Designing a minibinder against Arabidopsis monothiol glutaredoxin-S6

The target, monothiol glutaredoxin-S6 from Arabidopsis thaliana: MESVRSLVEDKPVVIFSKSSCCMSHSIQTLISGFGAKMTVYELDQFSNGQEIEKALVQMGCKPSVPAVFIGQQFIGGANQVMTLQVKNQLAAMLRRAGAIWV

The starting binder, 69 residues long: SSMEERVERVVEELVDELLAEGGLPPSWGDEFAEDLKDLIREVGSEDEEIARILETFKRIFPRVWREKS

Computed backbone of the complex, before any changes:
């Protein structure tokens, strides 16, 4: 809990990912395509990555990655991001969080 | 069911197209196809939503591969 909160603090978009996860990288590419300022944490490259992964599962993220935070708010995984995308709501959410300047 | 068979067919066609164009690493093909089918089953409730999901992935994938490599 505290580790996740500190990692997302003061960042408009945070994506928890694993370097081996195709869907996590697809979601990263989708969001970056809007020109969004984002921070990515590859959990398989963190010494405490398993601890962070447990915290994400406790928050309701299943599977644990990708886990997306916009405006420090937990959005969810790939299903939740794609739901916003097909409803044309993702770009507006990124703009409201200050992730996109234009 | 016919919806499930349709999802499998359209996903496999997209993945094959991306592999042929070099927009998808060959090692991702099977994993990505299964992940995409699961996503469509959970998110896509109608043909229009399924089409939007497929179009989104088709648009981003040349960039996914280039950014990865």
């Amino acid at each position: 809990m505290e580790s996740v909160r500190s990692l997302v603090e003061d960042k408009p978009v945070v994506i928890f990912s694993k370097s081996s996860c195709c869907m996590s990288h697809s979601i990263q590419t989708l969001i970056s395509g809007f020109g969004a300022k984002m921070t990515v944490y590859e959990l398989d490259q963190f010494s405490n990555g398993q601890e962070i992964e447990k915290a994400l599962v406790q928050m309701g993220c299943k599977p644990s990655v990708p886990a997306v935070f916009i405006g420090q708010q937990f959005i969810g995984g790939a299903n939740q991001v794609m739901t916003l995308q097909v409803k044309n709501q993702l770009a507006a959410m990124l703009r409201r969080a200050g992730a996109i300047w234009v | 069911s016919s919806m499930e068979e349709r999802v499998e067919r359209v996903v496999e066609e997209l993945v094959d197209e991306l592999l042929a164009e070099g927009g998808l690493p060959p090692s991702w093909g099977d994993e990505f196809a299964e992940d995409l089918k699961d996503l469509i089953r959970e998110v896509g409730s109608e043909d229009e939503e399924i089409a939007r999901i497929l179009e989104t992935f088709k648009r981003i994938f040349p960039r996914v591969w280039r950014e990865k490599s």

The binder's second and third helices face a mostly helical site. One target stretch offers Cys22, Met23, His25, Ser26, Thr29 and Leu30; another runs from Ala78 to Asn88, mixing polar Asn79 and Gln80 with nonpolar Met82 and Val86.

Every structure and binding verdict here is a computed prediction, not a measurement. Each candidate is built from and compared with the current lead, the best design so far.

1. Binder Gly29 has no lasting target contact, while Leu39 touches target Met23, Ala78 and Met82. If we swap in G29A and L39M, both in helix 2, does the binder hold on any differently? Result: Yes, it is predicted to hold better, and this becomes the current lead. Met39 adds target Asn79, and binder Glu42 gains hydrogen bonds to target Asn79 and Gln80. Flexible methionine may fit better, though alanine could also steady the helix.

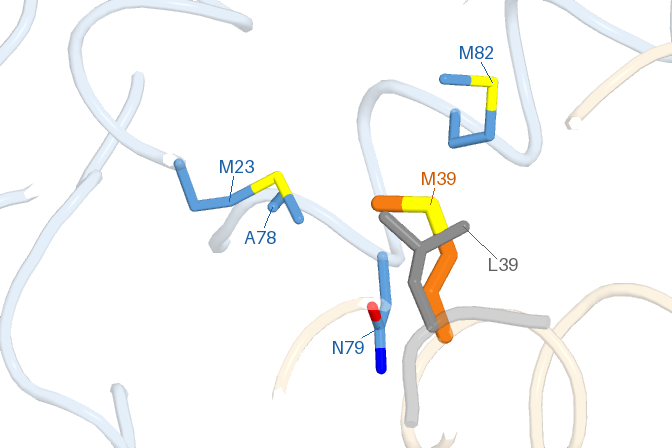
L39M beside target Met23, Ala78, Asn79 and Met82, with the old side chain gray, the new orange and the target blue. Only one of the repeated predictions is pictured each time, with dashes for its possible hydrogen bonds; the description keeps to bonds found in a majority of the models.

2. Binder Asp38 grazes target Asn79, and Met39 spans both target stretches. Suppose someone swaps in D38V and M39N: is that an upgrade? Result: No, a large predicted downgrade. Asn39 hydrogen-bonds to target Asn79 but leaves Met23 and Ala78, and binder Glu42 loses its hydrogen bonds. A short polar group probably suits this greasy patch poorly.

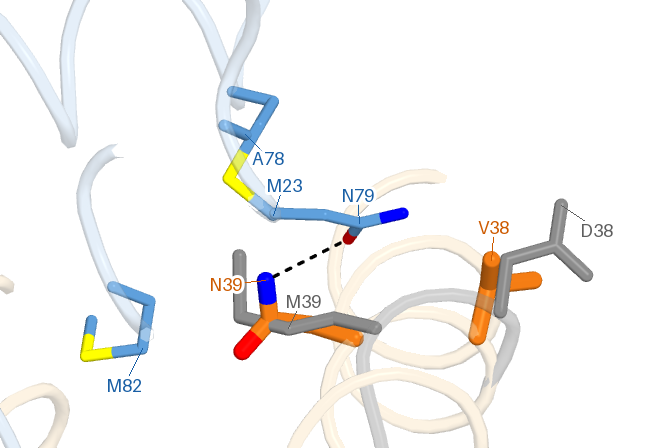
M39N and D38V with target Met23, Ala78, Asn79 and Met82.

3. In helix 3, binder Phe61 rests against target Cys22, and Lys68 skims target His25. Tighter or looser after F61M and K68L? Result: Much tighter, as modelled, and both substitutions join the current lead. Leu68 settles against His25, while Met61 only brushes target Cys22 and Ser26. Leucine plausibly covers the histidine ring better than charged lysine, but either substitution could contribute.

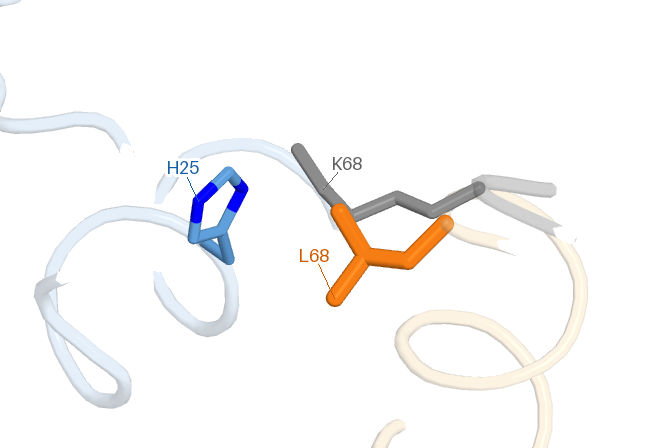
K68L with target His25.

4. Binder Ser45 sits in a loop without steady target contact; Arg63 touches target Thr29. Up, down or flat: how do S45K and R63E affect binding? Result: Predicted flat, so the current lead stays. Glu63 still meets Thr29, suggesting that this contact needs no particular charge.

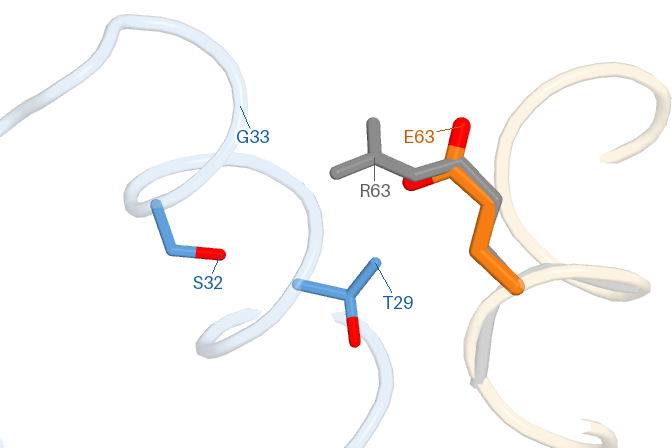
R63E with target Thr29, Ser32 and Gly33.

5. Binder Asp35 lies against target Met23, and Met61 brushes target Cys22 and Ser26. With D35K and M61R, does the hold change? Result: Yes, the predicted hold weakens greatly. Lys35 keeps Met23, Arg61 finds no stable partner, and binder Glu31 loses its hydrogen bond to the backbone of target Cys22. Added positive charge may be unwelcome here.

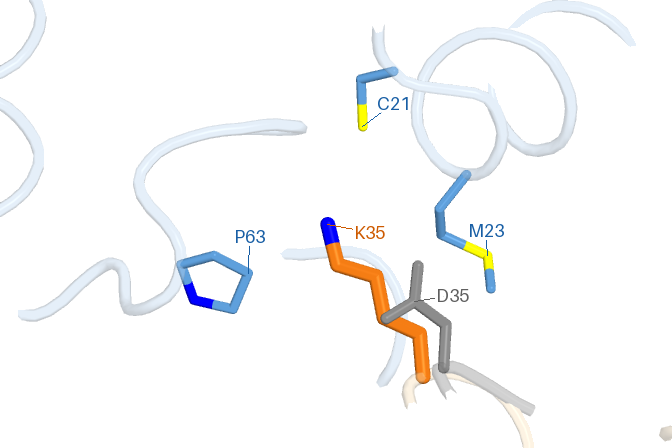
D35K with target Cys21, Met23 and Pro63.

6. Binder Asp35 and Phe57 both touch target Met23, and Phe57 also reaches target Met82. Would D35A with F57M be an upgrade? Result: No, a predicted wash, and neither is kept. Both new residues retain Met23, though Met57 lets go of Met82. New hydrogen bonds elsewhere, to target Asn79 and Asn88, may compensate.

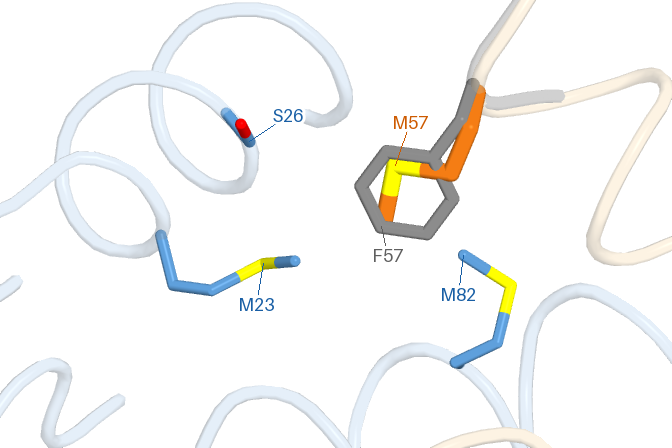
F57M with target Met23, Ser26 and Met82.

7. Binder Glu31 hydrogen-bonds to the backbone of target Cys22, a turn from where Asp35 meets target Met23. Tighter or looser after E31V and D35I? Result: Far looser, by prediction. The binder cannot be placed reliably, so its new contacts are unknown. Valine's side chain cannot make that hydrogen bond, and two beta-branched residues may unsettle helix 2.

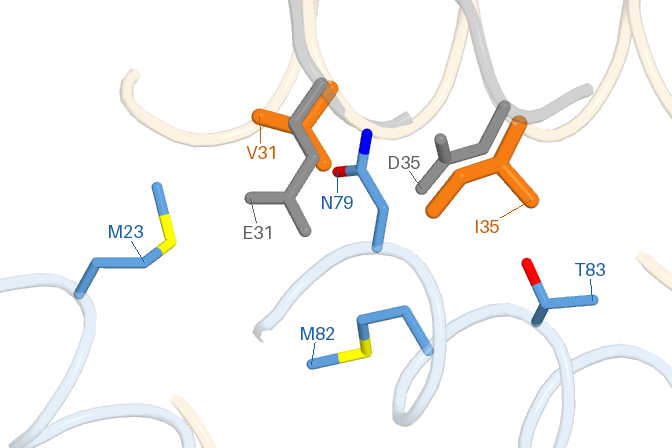
D35I and E31V with target Met23, Asn79, Met82 and Thr83, the earlier binder overlaid on the candidate's pose.

8. Binder Trp28 covers target Cys22 and His25, while Asp38 grazes target Asn79. Is binding up, down or flat with W28M and D38T? Result: Predicted down. Met28 keeps only Cys22, and Thr38 still just grazes Asn79. Spanning both target residues may take tryptophan's broad ring.

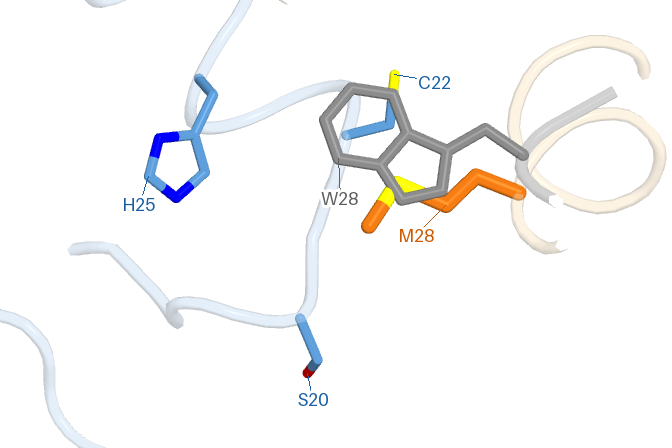
W28M with target Ser20, Cys22 and His25.

9. Binder Glu12, in helix 1, is outside the interface; Leu68 leans on target His25. Do E12D and L68K alter the hold? Result: Yes, the binder is expected to lose some grip. Asp12 stays out of contact and Lys68 hardly reaches His25, making the lost leucine the likelier cause.

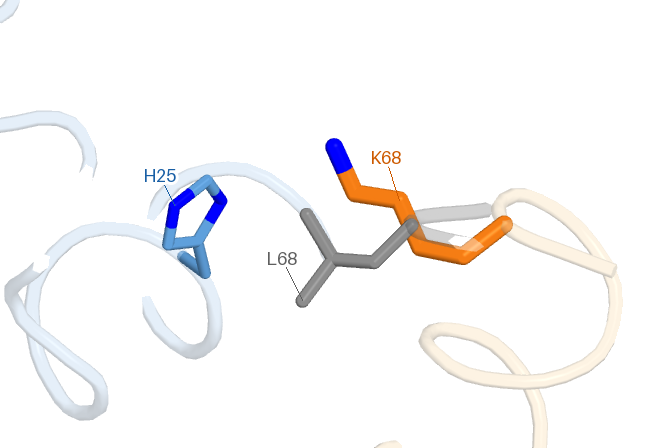
L68K with target His25.

10. Binder Asp35 contacts target Met23, and Leu68 target His25. Suppose we pair D35E with L68K: an upgrade? Result: No, a computed downgrade. Glu35 retains Met23, but Lys68 merely skims target Ser19, and binder Trp28 also leaves His25. Uncovering that histidine again seems costly.

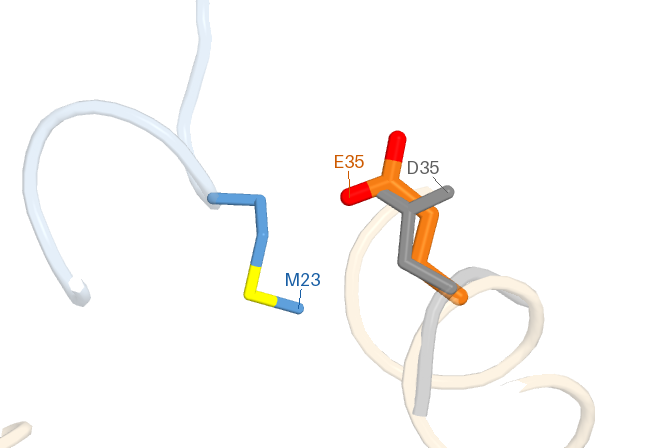
D35E with target Met23.

11. Binder Trp28 spans target Cys22 and His25; Arg52 lies against target Val86 and hydrogen-bonds to its backbone. Tighter or looser after W28F and R52E? Result: Slightly looser in the prediction. Phe28 loses His25, and Glu52 touches Val86 without the bond. New contacts elsewhere, including binder Phe32 with target Met23, may soften the loss.

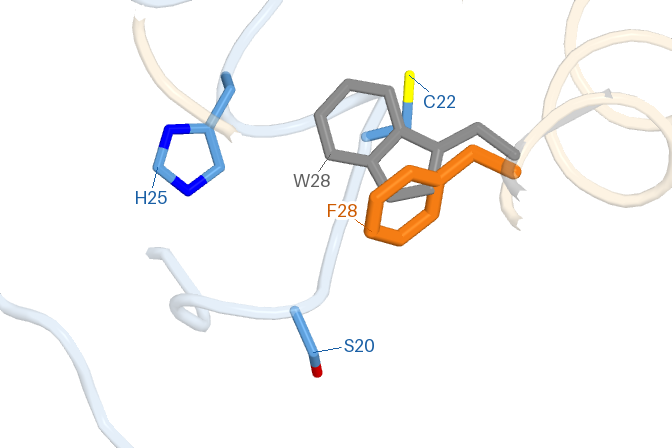
W28F with target Ser20, Cys22 and His25.

12. Binder Phe32 meets target Cys22, and Leu68 meets target His25. Up, down or flat with F32L and L68Y? Result: Flat, as computed, and the current lead stands. Each new residue keeps its predecessor's partner, suggesting that aromatic or aliphatic bulk can serve at both positions.

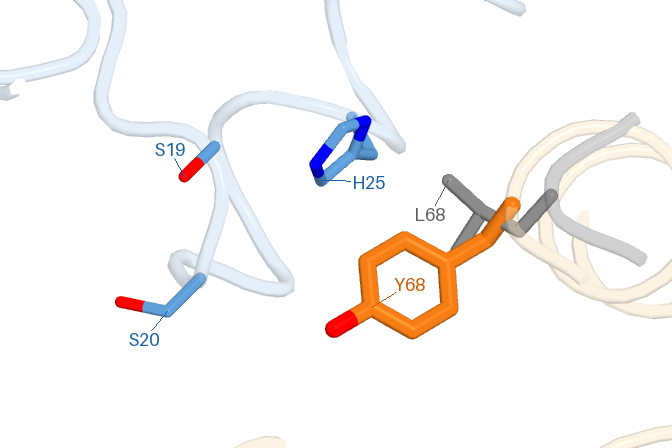
L68Y with target Ser19, Ser20 and His25.

13. Binder Trp28 touches target Cys22 and His25, Arg52 target Val86, Ile53 target Met82, and Val64 target His25 and Thr29. If we swap in W28L, R52K, I53M and V64L, is the hold different? Result: Yes, it is predicted to weaken. Leu28 loses His25, while the other three keep their partners and Met53 adds Val86. Losing tryptophan is a plausible cause, though not an isolated one.

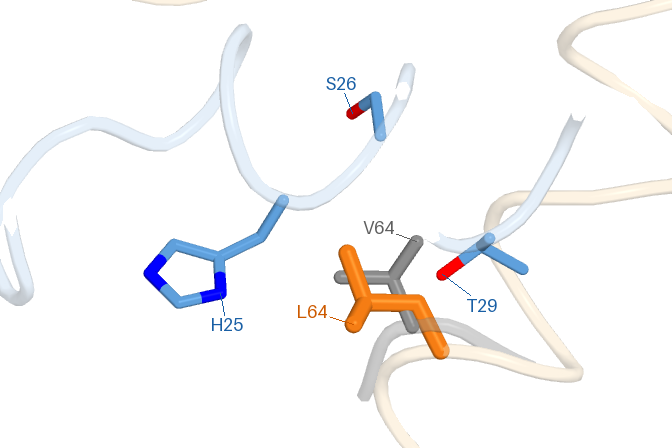
V64L with target His25, Ser26 and Thr29.

14. Along helix 3, binder Glu49 grazes target Val86, Thr56 touches target Met82, Ile60 target Ser26 and Leu30, and Arg63 target Thr29. Would E49W, T56S, I60S and R63N make an upgrade? Result: No, a steep predicted downgrade. Trp49 meets target Val86 and Lys87, and Ser56 hydrogen-bonds to target Gln85, but Ser60 trades Ser26 for Thr29 and Asn63 disengages. The gains probably cannot replace nonpolar bulk in the middle of the helix.

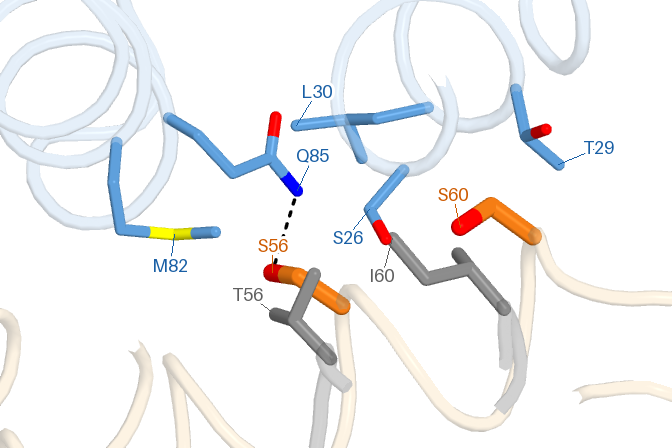
T56S and I60S with target Ser26, Thr29, Leu30, Met82 and Gln85.

15. Binder Val7, Ser45 and Ser69 lack lasting target contacts; Phe57 touches target Met23 and Met82. Tighter or looser after V7I, S45K, F57M and S69Q? Result: Predicted tighter, and all four enter the current lead. Met57 keeps only Met23 and the others remain out of contact, so the contacts do not explain the gain.

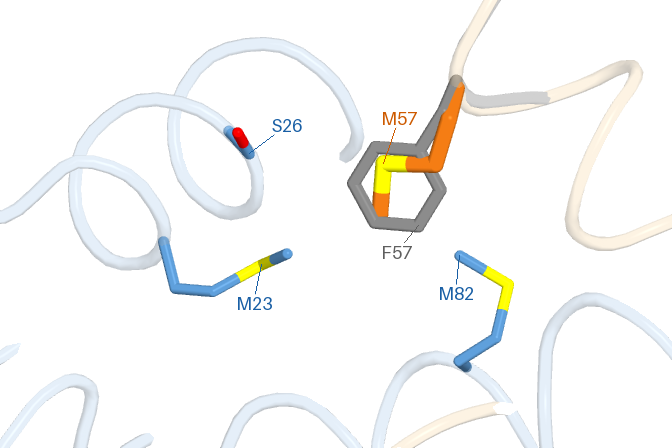
F57M with target Met23, Ser26 and Met82.

16. Binder Arg52 hydrogen-bonds to the backbone of target Val86, and Ile60 rests on target Ser26 and Leu30. Up, down or flat with R52I and I60G? Result: Sharply down, as modelled. Ile52 touches Val86 without the bond, and Gly60 only skims target Thr29. Glycine likely leaves a gap and loosens the helix.

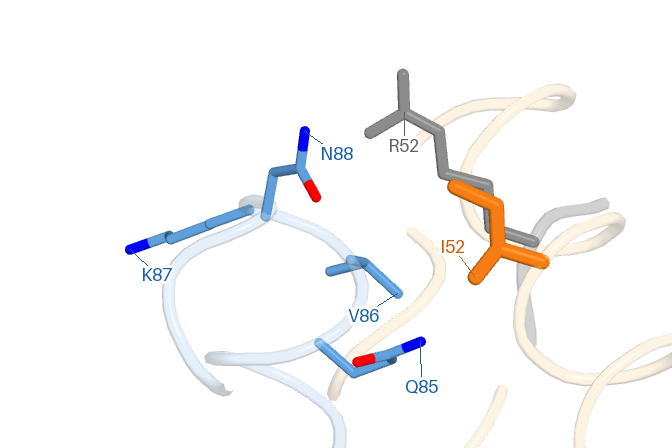
R52I with target Gln85, Val86, Lys87 and Asn88.

17. Binder Trp28 covers target Cys22 and shares target His25 with Leu68; Glu49 grazes target Val86, and Ile60 meets target Ser26 and Leu30. Do W28Y, E49Y, I60H and L68H change the hold? Result: Yes, the predicted hold is far weaker. Tyr49 engages Val86, but Tyr28 and His68 both miss His25, and His60 trades Ser26 for Thr29. These more polar rings may fit the surface poorly.

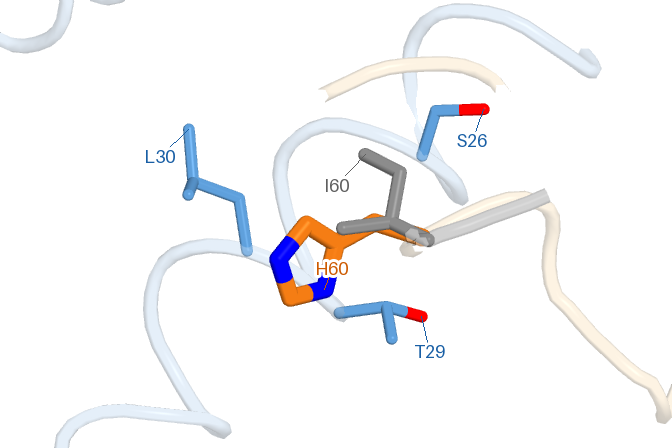
I60H with target Ser26, Thr29 and Leu30.

Candidate 15 is the best design, predicted to bind far better than the start. It carries V7I, G29A, L39M, S45K, F57M, F61M, K68L and S69Q.

Its sequence: SSMEERIERVVEELVDELLAEGGLPPSWADEFAEDLKDMIREVGKEDEEIARILETMKRIMPRVWRELQ

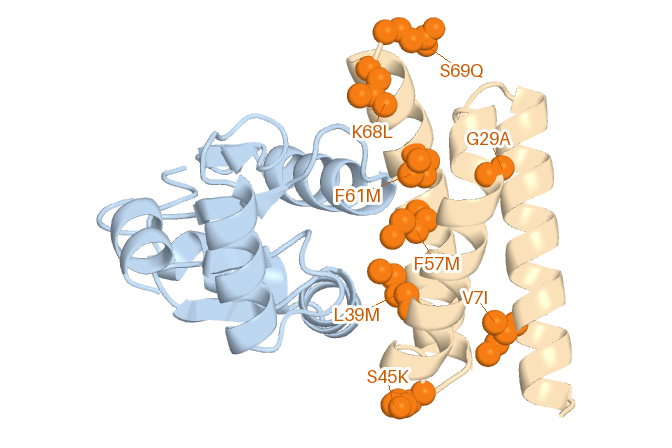
The final complex, with the target pale blue, the binder pale orange and side chains that differ from the start as orange spheres.

So what does this target want? Substitutions always come in groups here, so each preference is an inference. The predictions favor broad nonpolar cover: binder Trp28 across target Cys22 and His25, leucine or tyrosine at binder position 68 against that same histidine, and Ile60 over target Ser26 and Leu30. They also favor flexible methionine at binder position 39, joining Val43, Ile53 and Thr56 around target Met82, and methionine or phenylalanine at position 57 against target Met23.

Around this core, the favored design keeps hydrogen bonds from binder Glu31 to the backbone of target Cys22, Glu42 to target Asn79 and Gln80, and Arg52 to the backbone of target Val86. In the binder, the predictions disfavor shrinking Trp28, asparagine at 39, small or polar residues at 60, lysine at 68, paired positive charges at 35 and 61, and paired beta-branched residues at 31 and 35.